# Nanobody mutations against Fumarase D

A tyrosine near the N-terminus of Fumarase D marked one end of a largely helical site, offering both an aromatic ring and a hydroxyl group. The binder was a 126-residue nanobody. All structures and binding outcomes here came from computer prediction, and none was measured experimentally.

Target sequence: MDYEEAAQLRYQEMCRIVGDVVFAMVAEGHETKRVAIADVIRTEISKGLDKWDADQIQVMELAVKLLEE

Starting nanobody: QVQLVESGGGLVQAGGSLRLSCAASGNISIPLQVGWYRQTPGSQRELVATIIPDSSSPAGNTNYVDSVKGRFTISGDNAKNTVYLQMSSLKPEDTAVYYCNLETFDSSARRQYEYWGQGTQVTVSS

Backbone model:
């Protein structure tokens, strides 16, 4: 797998995780503004390797940065 | 363009210490990860250590290959756009060219980019 293919898969995984977070927030009746989504993702990052692998944590870190850009 | 300049390499006796620096300049988009790699002739580059800049979870934002754990420390100074590798208890098997790697994300292009420095030689004599 070359570098560009791996980077694209990481981007796709980031989008999948963010989508899951947003729809979970909607189902729970929460506001889905950028800051609120970023705060939920920060909480997921803090769960660390008990819940996520290292690659997933890396893409969640990127998601927070993009949401708060 | 992004440029990476490594410094701090040299000749040191076994048991000694060196601090490598990687200074980044240019138009840097969102930094994803900075890493140190090393390479000996005839081998592929080996990952040594990584750091996630501006991590939301600073505890655990670094990673090391097993052979350097407890001896090497990666750290960053965001004000200087510089990442360091503190190498202690150096062994002859640490002899290599050390390269800095920066990964960035450009949100407008929706692309990840990778940059390498030219490398700095570390030689550990017995």
């Amino acid at each position: 797998m070359d570098y560009e293919e791996a980077a694209q898969l990481r981007y796709q995984e980031m989008c999948r995780i963010v989508g899951d977070v947003v729809f979970a927030m909607v189902a729970e009746g929460h506001e889905t503004k950028r800051v609120a989504i970023a705060d939920v993702i920060r909480t997921e990052i803090s769960k660390g390797l008990d819940k996520w692998d290292a690659d997933q944590i890396q893409v969640m870190e990127l998601a927070v940065k993009l949401l708060e850009e | 363009q992004v440029q990476l300049v490594e410094s701090g390499g040299g000749l040191v006796q076994a048991g000694g210490s060196l601090r490598l620096s990687c200074a980044a300049s240019g138009n840097i988009s969102i930094p994803l990860q900075v890493g140190w790699y090393r390479q000996t002739p005839g081998s592929q580059r080996e990952l040594v250590a990584t750091i996630i800049p501006d991590s939301s979870s600073p505890a655990g934002n670094t990673n090391y290959v097993d052979s350097v754990k407890g001896r090497f420390t990666i750290s960053g100074d965001n004000a200087k756009n510089t990442v360091y590798l503190q190498m202690s208890s150096l062994k002859p098997e640490d002899t290599a060219v050390y390269y800095c790697n920066l990964e960035t994300f450009d949100s407008s292009a929706r692309r990840q980019y990778e940059y390498w420095g030219q490398g700095t030689q570390v030689t550990v004599s017995s």

Numbering runs sequentially along each chain, without an antibody scheme, and residues belong to the nanobody unless assigned to the target. Each mutant was compared with the parent sequence, meaning the best design so far, and its mutations were kept only if it improved on that parent.

## P31N + S57L

P31N + S57L was expected to reduce affinity. In CDR1, P31 had made a backbone hydrogen bond to target K65, while S57 in CDR2 only grazed target I45 and E61. The mutant could not be placed reliably. Losing proline's rigidity or adding leucine's bulk could have been responsible.

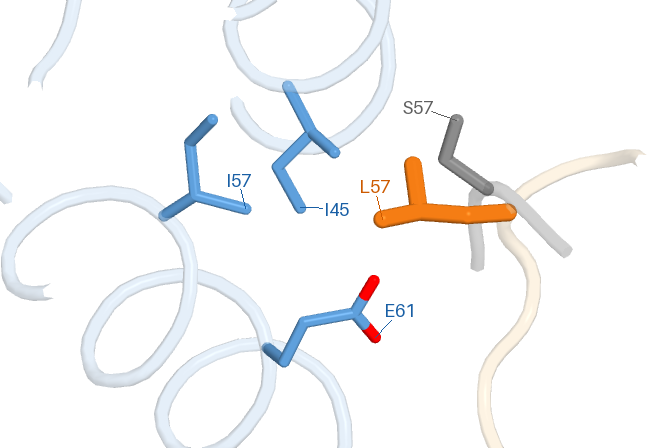
S57L near target I45, I57 and E61, with the old side chain gray, the new one orange and target residues blue. Each close-up shows one of several predicted models, with close polar atoms joined by dashes; only those that persist from model to model count as bonds in the text.

## S55G + Y113I

A large drop in affinity was expected for S55G + Y113I. Glycine removed the CDR2 hydroxyl that had hydrogen-bonded to target E61, and isoleucine replaced a CDR3 ring that only brushed target Y3. The pose became uncertain, and neither mutation could be blamed individually.

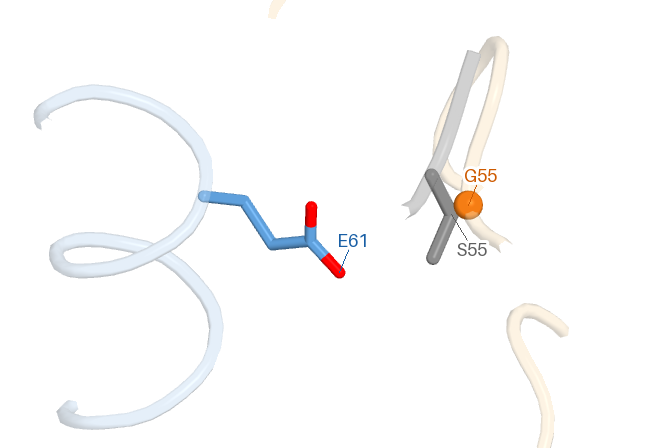
S55G beside target E61, overlaid on the parent's pose.

## S107V

S107V was expected to reduce affinity sharply. This CDR3 serine had hydrogen-bonded to target E69, a bond that valine's side chain cannot make. No dependable pose emerged, suggesting that a hydrocarbon suited this acidic neighbor poorly.

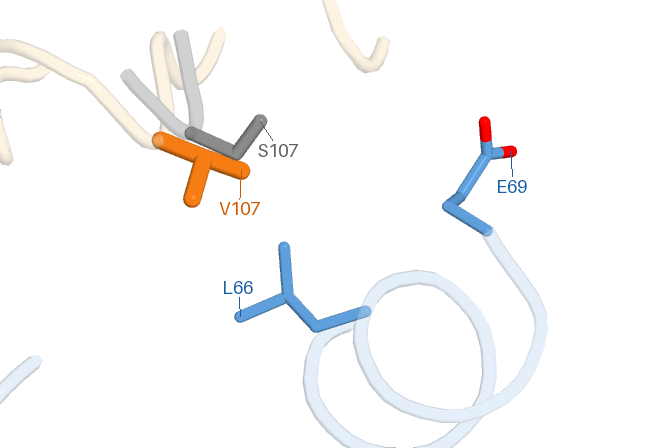
S107V near target L66 and E69.

## S55N

With S55N, affinity was expected to fall. Asparagine can donate a hydrogen bond, as serine had to target E61, yet the mutant's placement was unclear. The short reach of the hydroxyl may have mattered as much as its polarity.

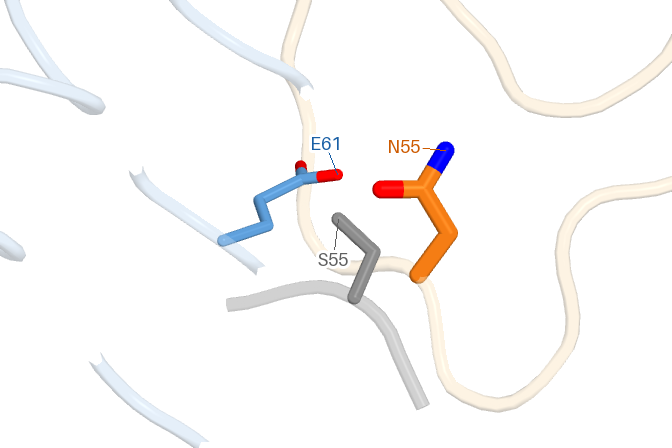
S55N beside target E61.

## Q33A + E114D

Q33A + E114D was expected to reduce affinity greatly. Q33 in CDR1 had hydrogen-bonded to target Q58, and E114 in CDR3 had rested against target Y3. Both replacements were shorter and may have fallen short of their partners, though no trustworthy pose was available to confirm it.

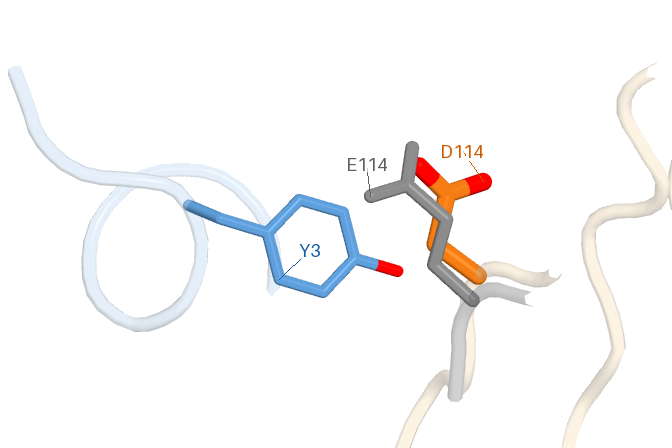
E114D beside target Y3.

## E103V + R111K

Expected affinity fell steeply with E103V + R111K. In CDR3, E103 had hydrogen-bonded to target Y3, and R111 had formed a salt bridge with target E4. Valine removed an acceptor, while lysine kept the charge in a different geometry. The binding mode was unresolved, as was each mutation's share.

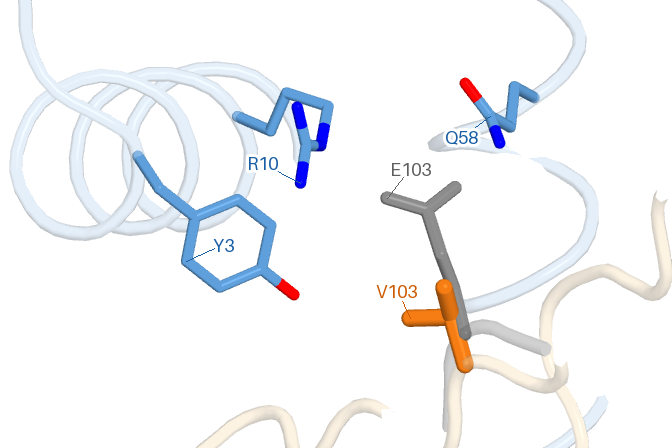
E103V near target Y3, R10 and Q58.

## F105N

F105N brought a large expected reduction in affinity. This CDR3 phenylalanine had nestled against target Y11, L62 and L66. A small polar amide probably could not cover that hydrophobic patch, and the mutant found no convincing pose.

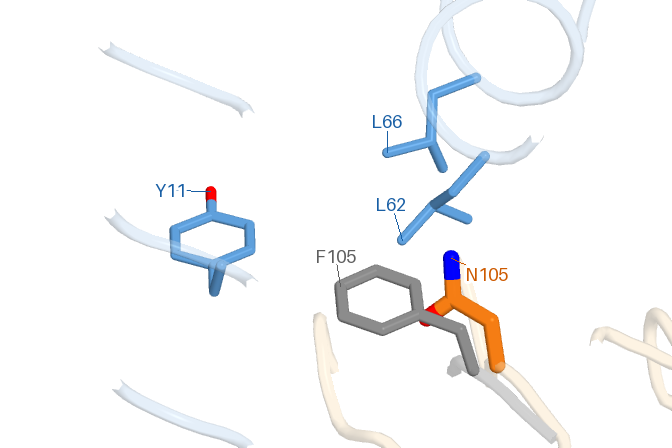
F105N among target Y11, L62 and L66, overlaid on the parent's pose.

## E103V + F105Y

E103V + F105Y was also expected to reduce affinity greatly, and its pose was uncertain. Tyrosine kept the ring but added a hydroxyl at the hydrophobic patch. Because valine simultaneously removed the acceptor for target Y3, tyrosine's own effect remained unknown.

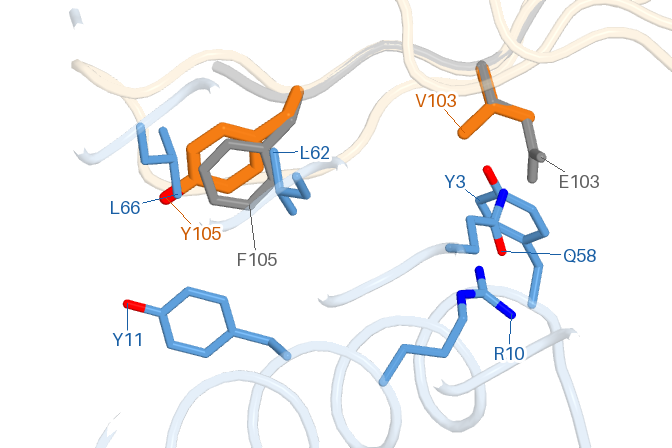
E103V + F105Y near target Y3, Y11, L62 and L66, overlaid on the parent's pose.

## I30T + I52F

Lower affinity was expected for I30T + I52F. I30 in CDR1 had lain against target K65 and L66, and I52 in CDR2 had skimmed target E61 and K65. Threonine offered less hydrophobic surface and phenylalanine needed more room, so either might explain the poorly defined complex.

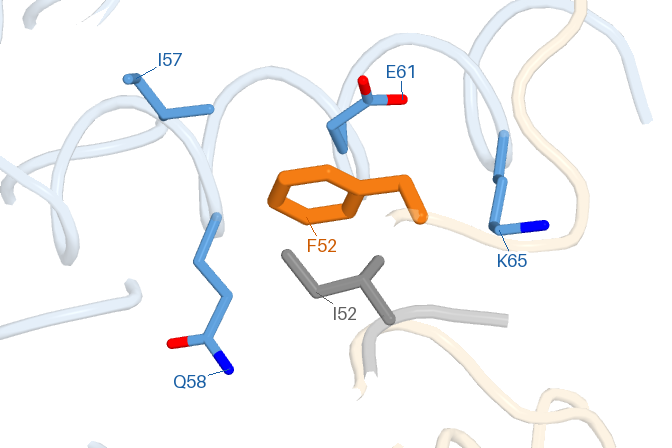
I52F near target I57, Q58, E61 and K65.

## L32Y + S107R

L32Y + S107R was expected to reduce affinity severely. L32 in CDR1 had leaned on target L62, and S107 had bonded to target E69. Arginine could in principle pair with that glutamate, but both replacements were bulkier, and crowding may explain why no reliable pose appeared.

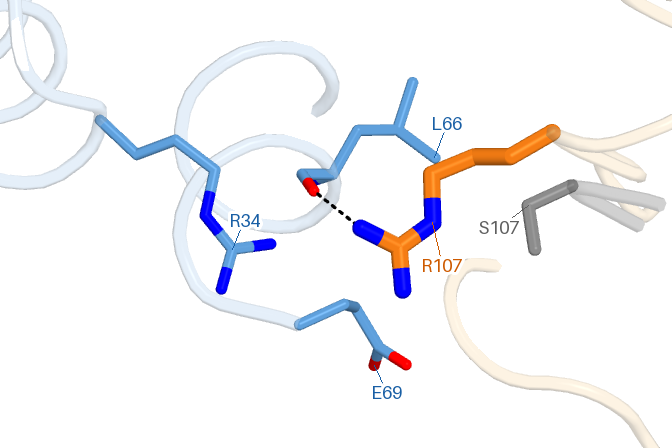
S107R near target R34, L66 and E69.

## E103L

On its own, E103L was expected to cause a large loss of affinity. Leucine could not accept the hydrogen bond from target Y3, and the pose became doubtful. Together with the valine mutants, this suggested a need for polarity or negative charge here.

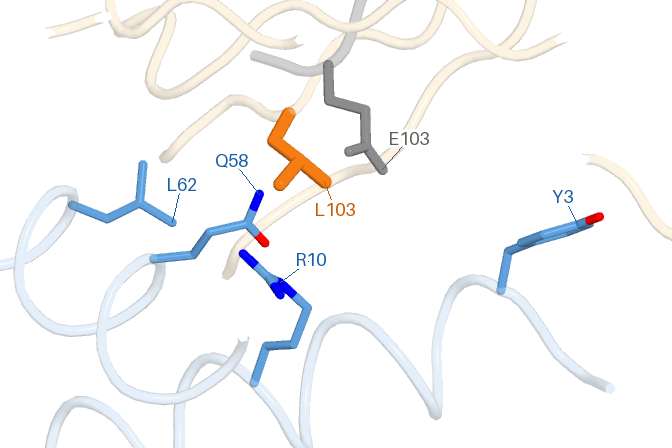
E103L near target Y3, R10, Q58 and L62.

## I30V

I30V was expected to reduce affinity, although it removed only one carbon. No secure pose resulted. Isoleucine's extra reach toward target K65 and L66 may have mattered, consistent with the earlier threonine mutant.

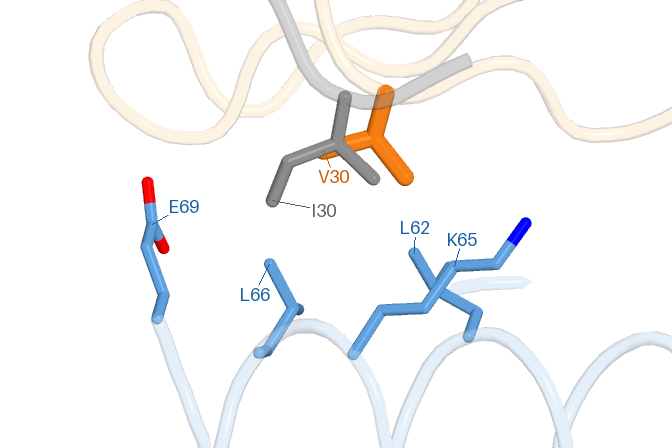
I30V near target L62, K65, L66 and E69.

## Q33V

For Q33V, the expectation was again reduced affinity, with an uncertain pose. Valine could not reproduce glutamine's hydrogen bond to target Q58 and, like alanine, was perhaps too short to offer packing in exchange.

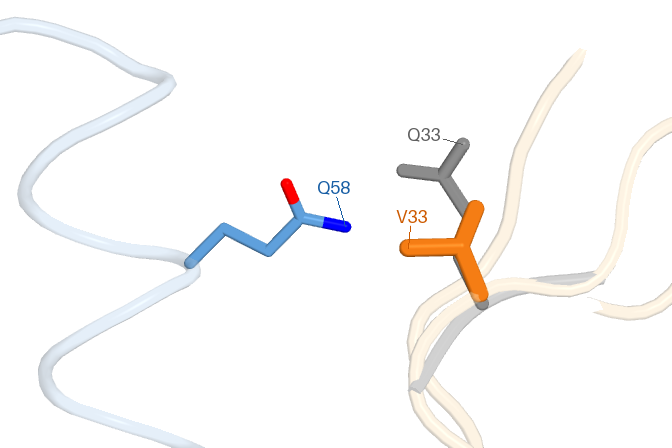
Q33V beside target Q58, overlaid on the parent's pose.

## E114L

E114L was expected to enhance affinity and became the parent sequence. Glutamate had touched target Y3, whereas leucine lay against both target Y3 and E4. It plausibly gave the ring a better hydrophobic partner while removing a negative charge near an acidic residue.

The pose also shifted. Framework Y37 gained contact with target Y3, L32 reached target L66, and I30 exchanged target K65 for E69, while S56 lost its hydrogen bonding to target E61.

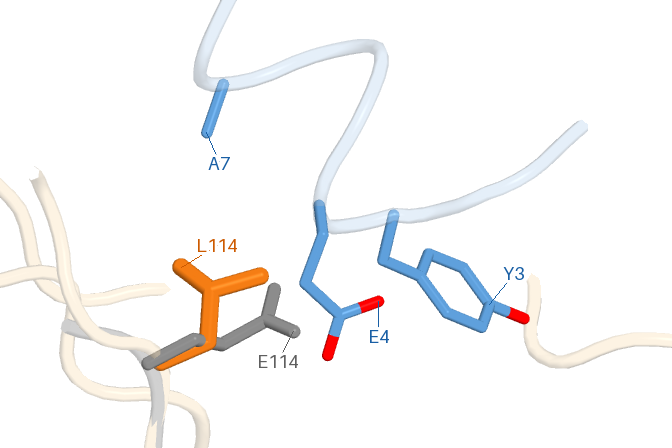
E114L near target Y3, E4 and A7, with the old binder overlaid on the new pose.

## I30R + P31L

Against the new parent, I30R + P31L was expected to reduce affinity. Arginine traded isoleucine's packing on target L66 and E69 for a hydrogen bond to the backbone of target L66. Leucine lost proline's backbone bond to target K65 and only grazed the surface.

Elsewhere, Q112 gained contact with target A7, but framework R45 left target Y3 and T50 lost its hydrogen bond to target Q58. The new contacts apparently did not repay these losses.

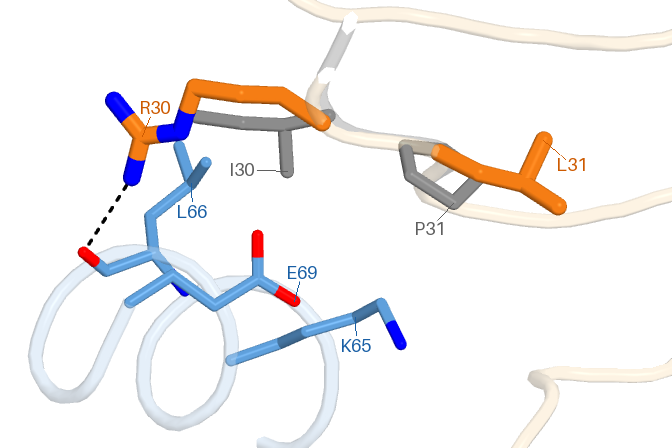
I30R + P31L near target K65, L66 and E69.

## L114K

L114K was expected to reduce affinity drastically and gave no credible pose. Lysine might have paired with target E4, but it replaced the leucine covering target Y3 and E4. Since leucine outperformed both an acid and a base, hydrophobic packing seemed more important than charge.

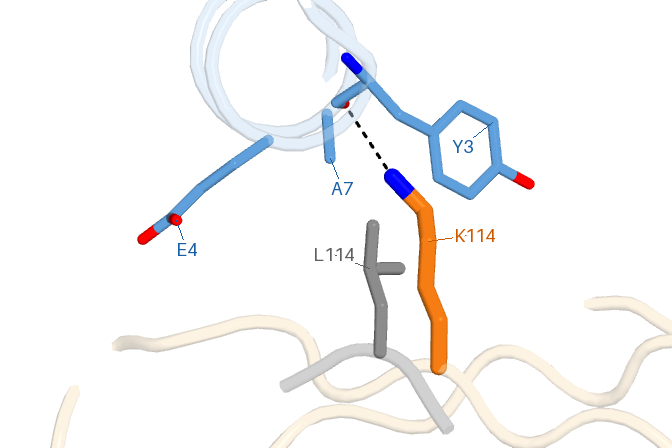
L114K near target Y3, E4 and A7.

## I52L

A decline in affinity was expected for I52L. Leucine kept isoleucine's contacts with target E61 and L62 and added target Q58, while D54 gained a salt bridge and I30 gained packing, both with target K65. However, T50 lost its hydrogen bond to target Q58. That loss may have outweighed the gains, but the contacts did not settle the matter.

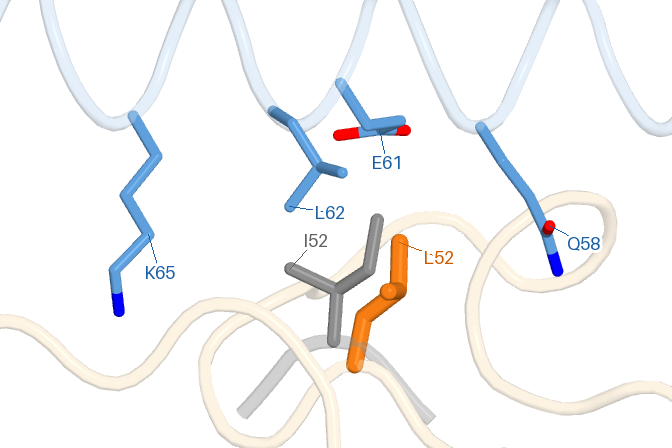
I52L near target Q58, E61, L62 and K65.

## T50D

T50D was expected to reduce affinity substantially. This CDR2 threonine had hydrogen-bonded to target Q58, and the mutant could not be positioned with confidence. Aspartate cannot donate as a hydroxyl does, and its charge may have been costly to bury.

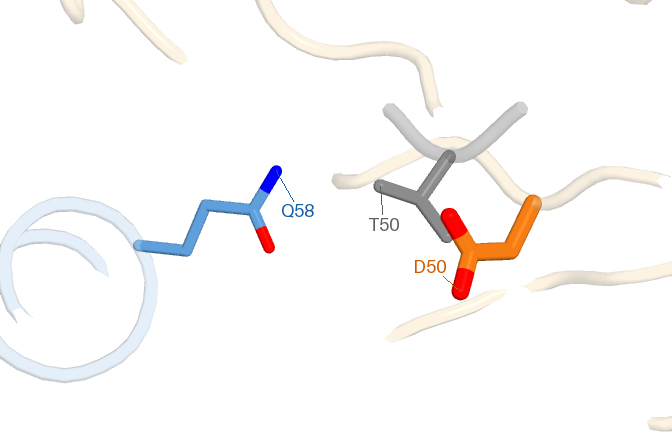
T50D beside target Q58.

## Q33L + A109S

Q33L + A109S was expected to enhance affinity, and both mutations were kept. L33 packed against target Q58 in place of glutamine's hydrogen bond, perhaps reaching where alanine and valine could not. Position 109 in CDR3 made no consistent target contact as either residue, although an indirect contribution could not be excluded.

E103 gained contact with target A7, while R45 lost packing on target Y3 and Q112 lost a hydrogen bond to the backbone of target A7.

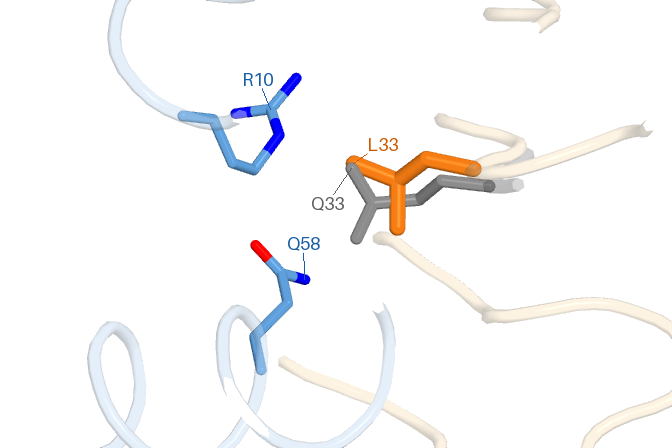
Q33L near target R10 and Q58.

## What the target wants from a binder

The best design carried Q33L + A109S + E114L. Its expected affinity was far above that of the starting nanobody, with moderate confidence in the predicted interface.

Final nanobody: QVQLVESGGGLVQAGGSLRLSCAASGNISIPLLVGWYRQTPGSQRELVATIIPDSSSPAGNTNYVDSVKGRFTISGDNAKNTVYLQMSSLKPEDTAVYYCNLETFDSSSRRQYLYWGQGTQVTVSS

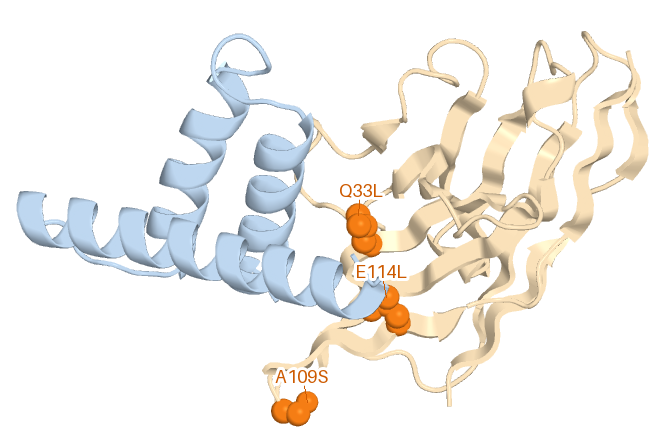
The final complex, with the target pale blue, the binder pale orange and side chains that differ from the start as orange spheres.

The predictions favored hydrophobic cover at both ends of the site. Target Y3 was met by L114 and framework Y37 and W116. Target Y11, L62 and L66 were covered between them by the F105 ring and the aliphatic I30, L32 and I52. Leucine at 33 appeared to suit target Q58, though it was tested only alongside A109S.

Polar contacts completed the favored interface. T50 supplied a hydroxyl for target Q58, E103 ended in a salt bridge with target R10, S57 bonded to target E61, and P31 and P53 made backbone bonds to target K65. Serines at 55 and 107 were also preferred, though tested only before the pose shifted.

The predictions disfavored charge at 50 or 114, hydrophobic replacements at 103, a small polar residue at 105 and valine at 33. Even the conservative I30V and I52L lowered expected affinity, suggesting that exact side-chain shape mattered alongside chemistry.